# Designing a minibinder for a C39 peptidase domain

A cysteine, the residue that gives this enzyme family its name, marked the binding site on the target, a cysteine peptidase family C39 domain-containing protein from Chryseobacterium. All structures and outcomes here were computed, and none was tested experimentally.

Target sequence: MSCAAACLRQLAKDNGMEFEEEIIRNFARTTEETGTYPDGMIDAMKEIFKDFNIDFGMKFNPKMTDIDMAKKLSEEGSWVAFVLPKNSSTQHAIIVDKIIDNKVYVRDPWPSIDSKKGTIGIMDLDEFEYIWKYAQNWCFRVINKK

Starting binder, 63 residues: MTKEERQREILRRFGEMLAEYDDRAENDPNFSQDDAEAYIREMSRLFRESGDLELSRRNLIPH

Predicted starting complex, target first:
């Protein structure tokens, strides 16, 4: 199951809105078999954040390195990345909150960590760059209120 | 069309669209978010079509 809807629920909460995850999965047309596709992410974000400007794409600025792009995005706010973790056959969605001293601070809705610590994680910037690139550098984010 | 022929056509089309997206994002000053969205939607459609071909679980992005 894709964790994209869980990321969007958290992003909505960051912006003062509460949605049940199942409602978000319906907006995104998420299935257990295939997860959430990028067009479904766009559709869900347009529903959830209809009063906000949103942004999305692969390689937001192809003239920047992936690391510089990730740092710039993180300075502008939290954003959803798709990543392909090593030894995983499935892409995963996480929220990137900040990058400080080559550490990436993330909210990861999947329980790959103790549940008491499972919503916040830290990974090396080099590891993030690798797994983000292998998922085509997807970014989804809320810019500002219209 | 055979399963293998469909798979090859899907991958060919996806590769073409990804290359066009990259080129336009870098070199086309008129490339808008609406244009980017159109590419994303068609690539997502191709991802879904490929699901019957065992590729959807790996998110058909070449490595």
């Amino acid at each position: 199951m894709s964790c994209a809807a869980a990321c969007l629920r958290q992003l909505a909460k960051d912006n003062g809105m509460e949605f049940e995850e199942e409602i978000i999965r319906n907006f995104a047309r998420t299935t257990e078999e295939t997860g959430t596709y990028p067009d479904g992410m766009i559709d869900a974000m347009k529903e959830i954040f209809k009063d906000f400007n949103i942004d999305f794409g692969m390689k937001f600025n192809p003239k920047m390195t992936d690391i510089d792009m990730a740092k710039k995005l993180s300075e502008e706010g939290s954003w959803v990345a798709f990543v392909l973790p090593k030894n995983s056959s499935t892409q995963h969605a996480i929220i990137v909150d900040k990058i400080i001293d080559n550490k990436v601070y993330v909210r990861d809705p999947w329980p790959s960590i103790d549940s008491k610590k499972g919503t916040i994680g830290i990974m090396d910037l080099d590891e993030f760059e690798y797994i983000w690139k292998y998922a085509q550098n997807w970014c989804f984010r809320v810019i500002n209120k219209k | 069309m055979t399963k293998e022929e469909r798979q090859r056509e899907i991958l060919r089309r996806f590769g073409e669209m990804l290359a066009e997206y990259d080129d336009r994002a870098e070199n086309d000053p008129n490339f808008s978010q609406d244009d980017a969205e159109a590419y994303i939607r068609e690539m997502s459609r191709l991802f879904r079509e490929s699901g019957d071909l065992e590729l959807s679980r790996r998110n058909l992005i070449p490595h």

The binder's first helix laid L18 and Y21 against target M58. Its second set I40 among target P38, I42, F56 and W138, while binder E37, R41 and R48 formed salt bridges with target K46, D43 and D39, respectively. The third helix reached target E33 and ended in a short tail. Each variant was made from the running best and compared with it.

## The tail and the helices leading to it

P62A gave a far better predicted binder and became the running best. The tail proline had made no lasting contact, whereas alanine rested against target F82 and formed a main-chain hydrogen bond with the backbone of target T36. Binder L53, R57 and I61 also gained contacts. Proline lacks an amide hydrogen and restricts the chain, so its removal probably let the tail settle against the target.

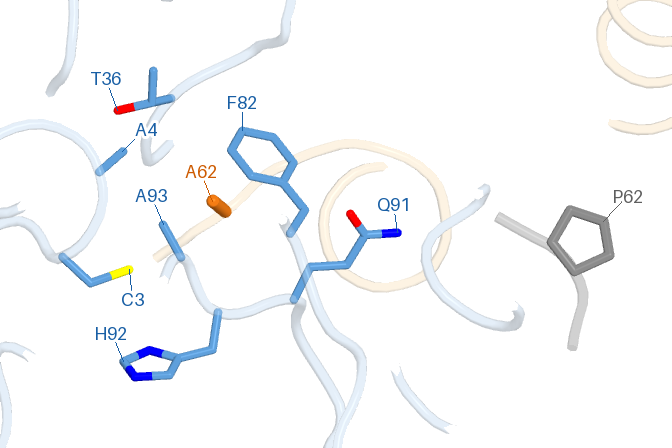
P62A, with the old binder laid onto the new pose, the old side chain gray, the new one orange, and target residues including C3, T36, F82 and H92 blue. The close-ups each come from a single predicted structure, whose polar contacts are dashed; only those that persist from model to model count as bonds in the text.

F14N+Y21I+R41N was predicted to be very damaging. In the first helix, N14 gained a hydrogen bond to target Q136, but I21 lost tyrosine's hydrogen bond to the target M58 backbone and most of its packing. In the second, N41 gave up the salt bridge to target D43. Either loss could have outweighed the gain.

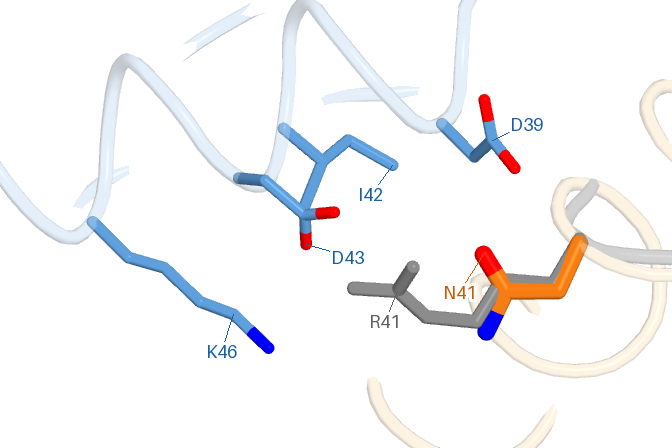
R41N beside target D39, I42, D43 and K46.

R57K, in the third helix, was predicted to be harmless but was not kept. Lysine preserved the hydrogen bonds to the backbones of target E33 and Q91 and still lay against target T90, though a hydrogen bond to that residue disappeared. Either long, positive side chain apparently suited the position.

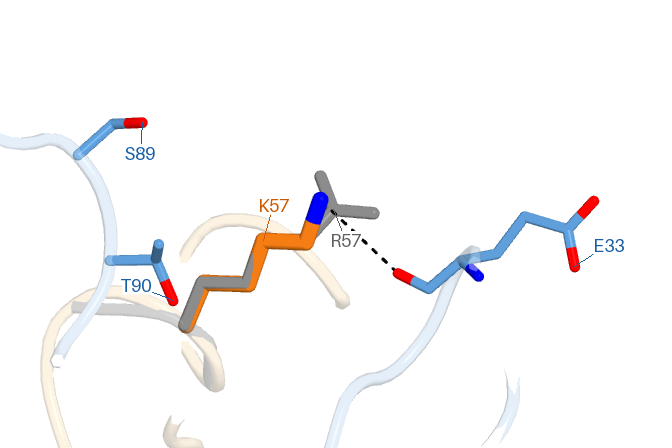
R57K with target E33, S89 and T90.

I61G made the design much less likely to bind, by the model. The tail isoleucine had covered the target loop from T34 to Y37, while its backbone bonded to target T90 and Q91. Glycine only grazed this surface and lost those bonds. Removing the side chain entirely probably left the tail too flexible and poorly supported.

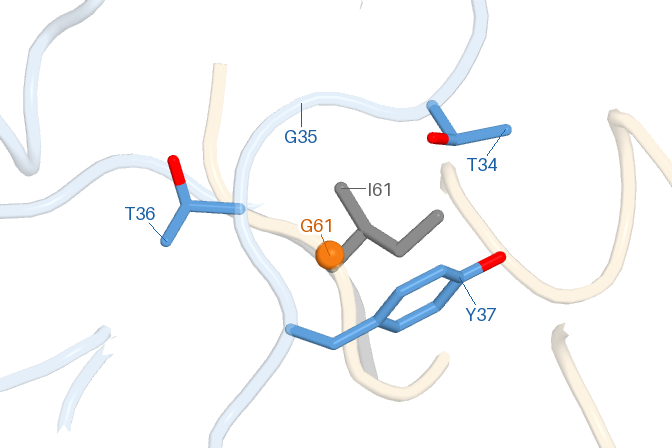
I61G against target T34, G35, T36 and Y37.

## The strand face and the edges of the site

Y21E+E37F+E54T was expected to be a much weaker binder. F37 spread onto target I54 but sacrificed the salt bridge to target K46. E21 lost tyrosine's hold on target M58, T54 lost a faint contact with target S89, and the pose shifted. Binder Y21 had now been removed in two poor variants, which suggested that it mattered without isolating its effect.

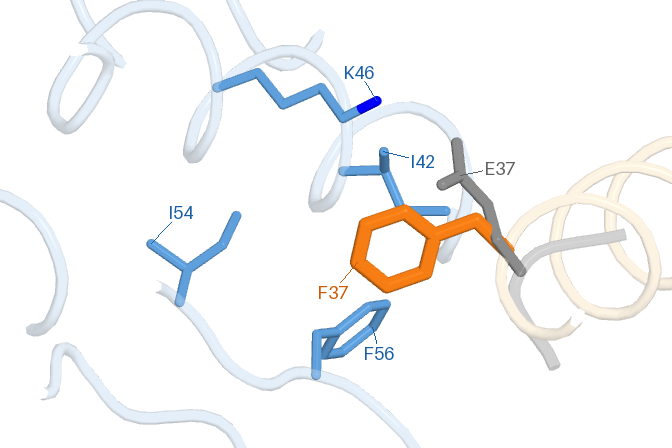
E37F among target I42, K46, I54 and F56.

D22L was predicted to be tolerated, leaving the running best unchanged. Leucine in the first helix still leaned on target K59 but could not form aspartate's salt bridge. That charge pair seemed to contribute little, as is common where water competes for both partners.

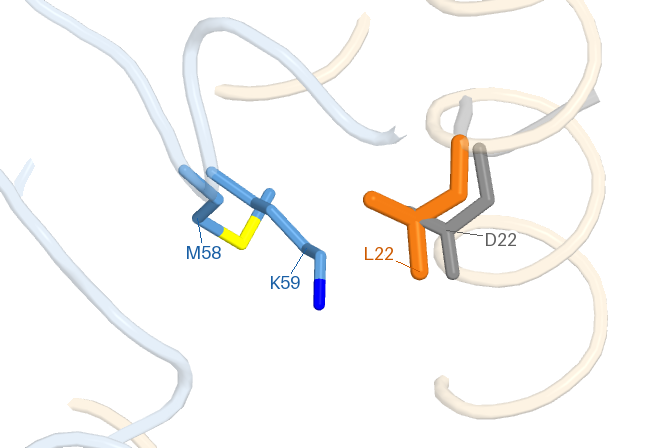
D22L next to target M58 and K59.

H63R left the design about as likely to bind, by the model, and was not adopted. The terminal residue kept its main-chain hydrogen bonds with target C3 and Q91, lost the one to target S2, and gained packing against target T90 and W110. A grip made largely through the backbone may explain why this side chain could change.

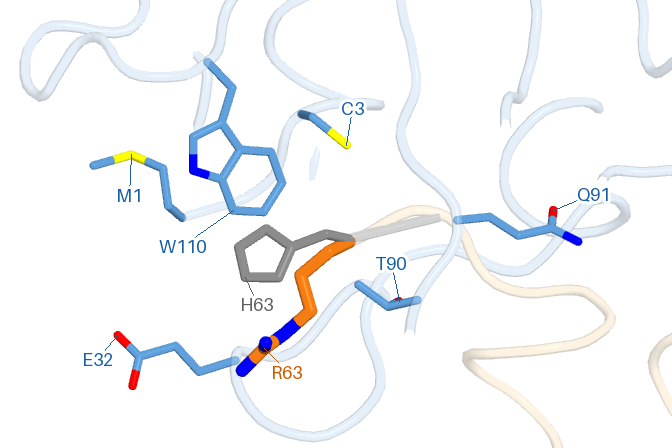
H63R near target C3, T90, Q91 and W110.

I40F+S56Y+H63Y produced a far poorer predicted binder. F40 left target P38 and reached target G57 and M58, Y56 settled against target T34 and Y37, and Y63 lost the backbone bonds to target S2 and Q91. Binder L60 also lost touch with target W138. The larger aromatic side chains may have disturbed the fit, but none could be blamed alone.

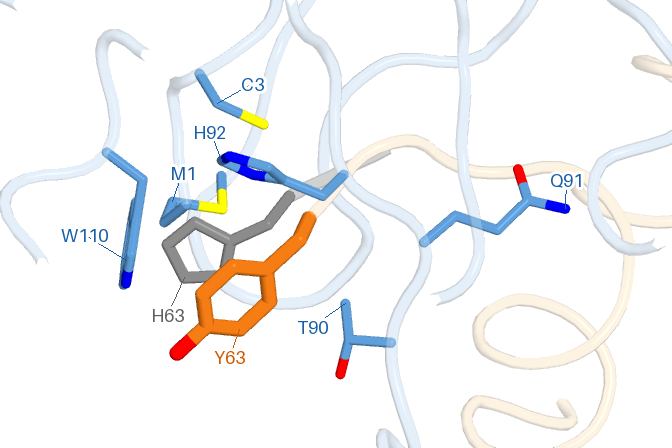
H63Y with target C3, T90, Q91, H92 and W110.

## The third helix and the target loops

R58K was predicted to be neutral and was not carried forward. Like arginine, lysine lay against target L84 and hydrogen-bonded to the backbone of target S88. The position's backbone bond to target Q91 vanished at no evident cost, so a similar long hydrogen-bond donor appeared sufficient.

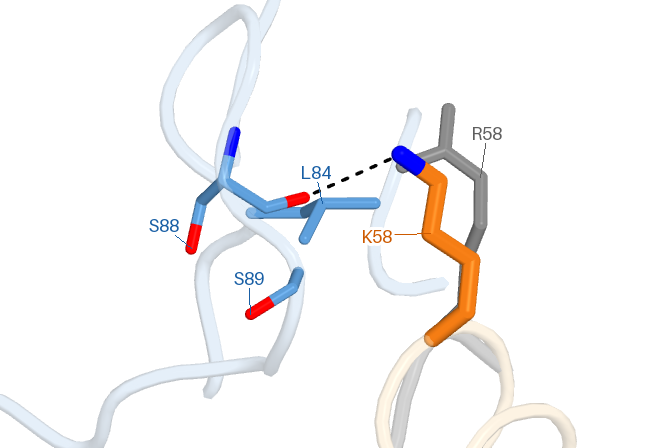
R58K beside target L84, S88 and S89.

E26P+S56L+R58M was predicted to be strongly harmful. Binder M58 retained contact with target L84 but lost the hydrogen bond to target S88, and L56 lost serine's glancing contact with target Y37. P26 touched target N61 and P62, yet proline may have strained the first helix. That strain and the missing polar contact were both plausible causes.

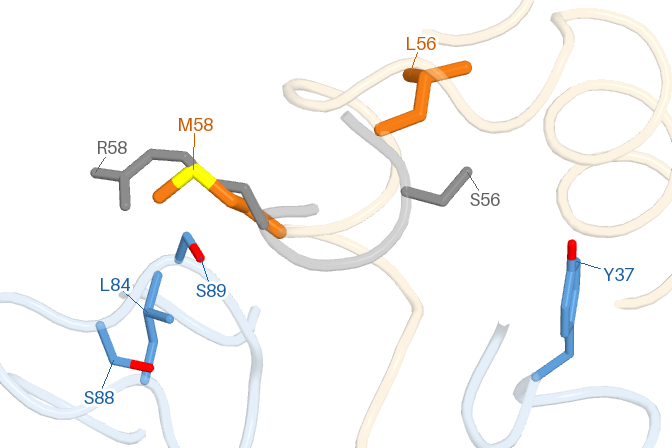
R58M+S56L with target Y37, L84, S88 and S89.

## Opposite ends of the interface

Q33K was expected to bind about as strongly as the running best, which stayed in place. Early in the second helix, glutamine had hydrogen-bonded to target D55 and the backbone of target I54 while touching target F56. Lysine exchanged these contacts for a salt bridge with target D55, apparently an even trade.

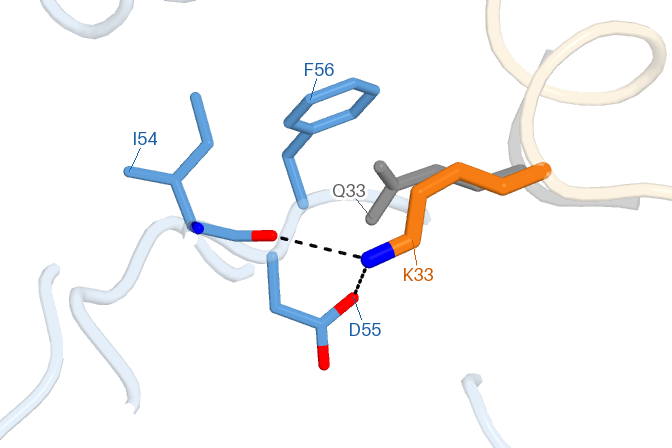
Q33K along target I54, D55 and F56.

E26L was predicted to be harmless and was not retained. Leucine kept the first helix's contact with target P62 and added one with target K63. This edge of the interface did not seem to need a negative charge.

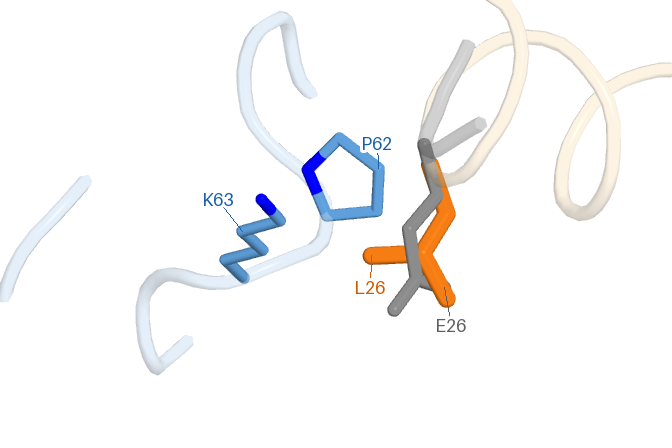
E26L facing target P62 and K63.

Q33M+N59H+I61S was a better predicted binder, and these replacements joined P62A in the running best. M33 kept the packing on target F56 without glutamine's hydrogen bonds. H59 lost a backbone bond to target Q91 and only brushed the surface. S61 covered less of the target loop than isoleucine had, but still touched target Y37 and added a hydrogen bond to the target T34 backbone. Nearby, binder S56 gained a hydrogen bond to target Y37, and binder L60 a backbone bond to target Q91. Serine, unlike glycine, offered a hydroxyl that may have helped organize the tail, although the gain belonged to the combination.

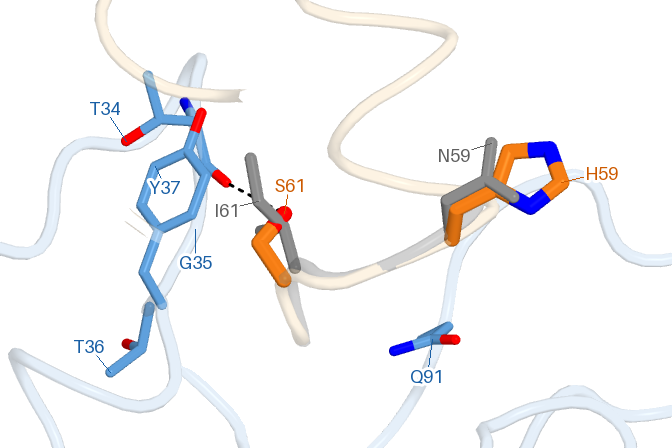
I61S+N59H near target T34, G35, T36, Y37 and Q91.

E26Q+S61D+A62V was far less likely to bind, by the model. Q26 lost contact with target K63, and D61 bonded to the backbone of target G35 in place of T34. V62 kept alanine's contacts, but binder L60 and H63 lost backbone bonds to target Q91 and S2, respectively. Added charge or branched bulk may have unsettled the closely fitted tail.

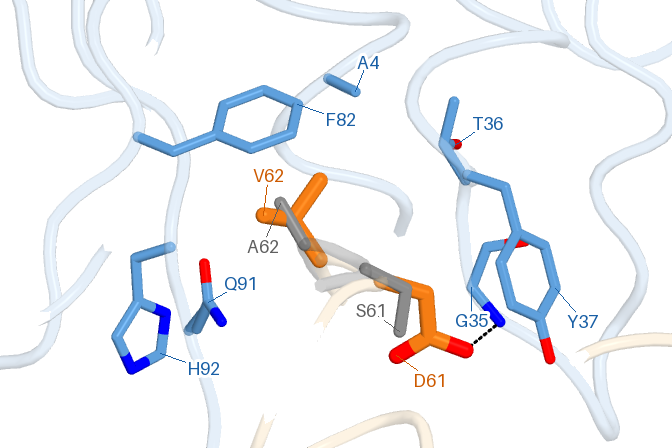
A62V+S61D among target G35, T36, Y37, F82, Q91 and H92.

## The charged patch and its neighbors

M33L+E37W+L53I was predicted to be tolerated but did not displace the running best. L33 still met target F56, and I53 still met target E33 and T34. W37 kept contact with target I42 and F56 and extended over target D39 and D43, while the salt bridges from binder positions 37 and 41 both disappeared. The broad ring may have compensated, or those bridges may have mattered little.

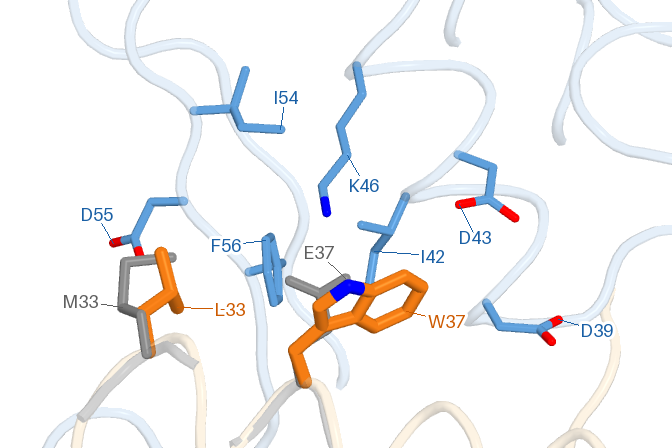
E37W+M33L with target D39, I42, D43, K46 and F56.

R48Q+E54L+S56D was expected to be a far weaker binder. It could not be placed reliably on the target, so its contacts were unknown. Previously, binder R48 had paired with target D39, binder S56 had hydrogen-bonded to target Y37, and binder E54 had hardly reached the target. Losing a positive charge and placing an aspartate near this acidic region may have been unfavorable.

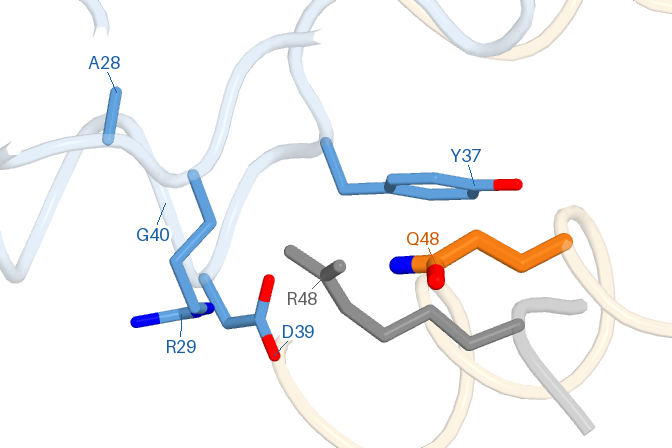
R48Q, with the variant laid onto the earlier design's pose, near target R29, Y37 and D39.

S44K+R48V+H63N was predicted to be severely damaging. Again no dependable pose emerged, leaving only the old contacts as clues. Binder S44 had hydrogen-bonded to the backbone of target D39, where a long lysine might not fit, and valine could not reproduce binder R48's salt bridge. Replacing H63 might also have disturbed the tail's hold on target C3 and Q91.

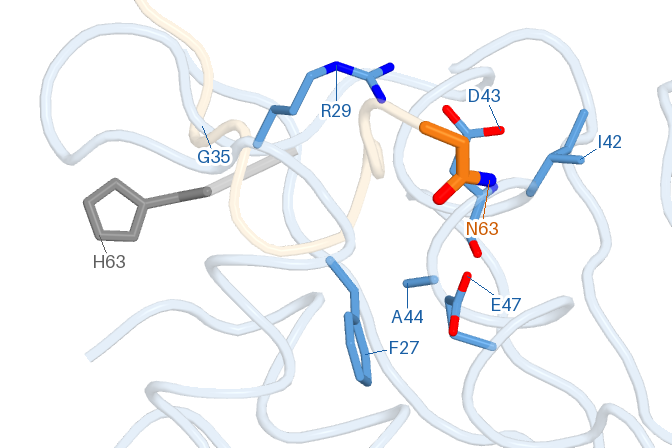
H63N, with the variant laid onto the earlier design's pose, shown with target residues including F27, R29, G35 and D43.

R48Q+R58H+A62V gave a much poorer predicted binder. Q48 still lay against target Y37 but lost the salt bridge to target D39. H58 traded the hydrogen bond to target S88 for contact with target S89, and V62 additionally touched target C3. Every variant that replaced binder R48 or introduced V62 had fared badly, though always with other replacements present.

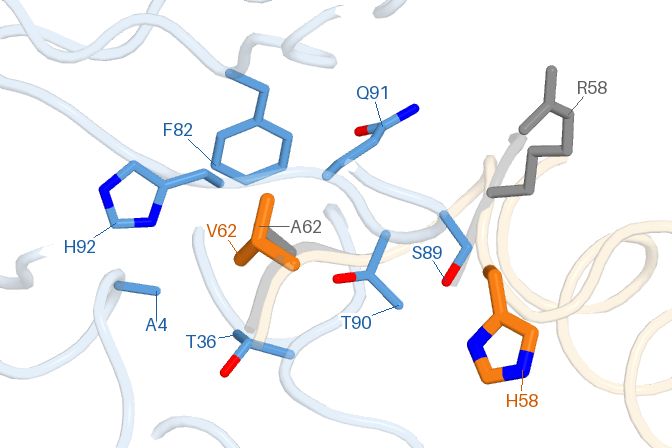
A62V+R58H near target T36, F82, S89, Q91 and H92.

## The whole interface

The best design overall carried Q33M+N59H+I61S+P62A. It had a confidently modelled interface and was a far better predicted binder than the start.

Final sequence: MTKEERQREILRRFGEMLAEYDDRAENDPNFSMDDAEAYIREMSRLFRESGDLELSRRHLSAH

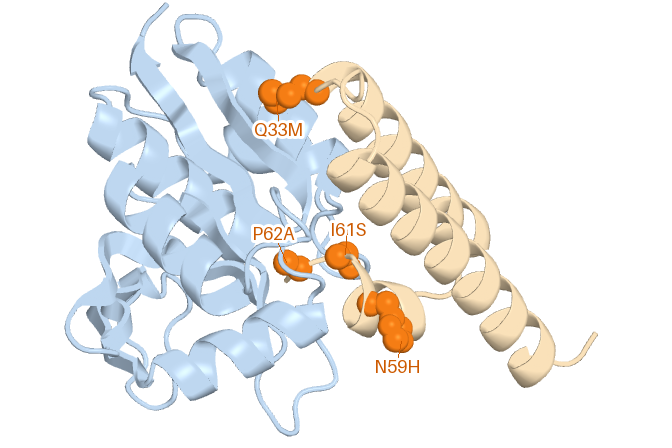
The final complex, with the target pale blue, the binder pale orange and the side chains that differ from the start as orange spheres.

The predictions favored a binder tail whose backbone could hydrogen-bond with target C3, T36 and Q91. Alanine at binder position 62 was the clearest preference, being the only single replacement predicted to help. Position 61 accommodated isoleucine for packing or, in the best combination, serine for hydrogen bonding.

Along the helices, the favored designs kept Y21 against target M58, aliphatic I40 in the hydrophobic patch around target F56 and W138, and small S44 and positive R48 at target D39. They also kept small, polar S56 near target Y37 and long, positive side chains at binder positions 57 and 58. Most of these preferences were inferred from combined replacements and were therefore less certain. Binder positions 22, 26, 33, 37 and 63 each accepted some change.

The predictions argued most directly against proline at binder position 62 and glycine at 61. More tentatively, they disfavored valine at 62, the loss of binder Y21 or R48, and several bulky aromatic side chains added to the interface at once.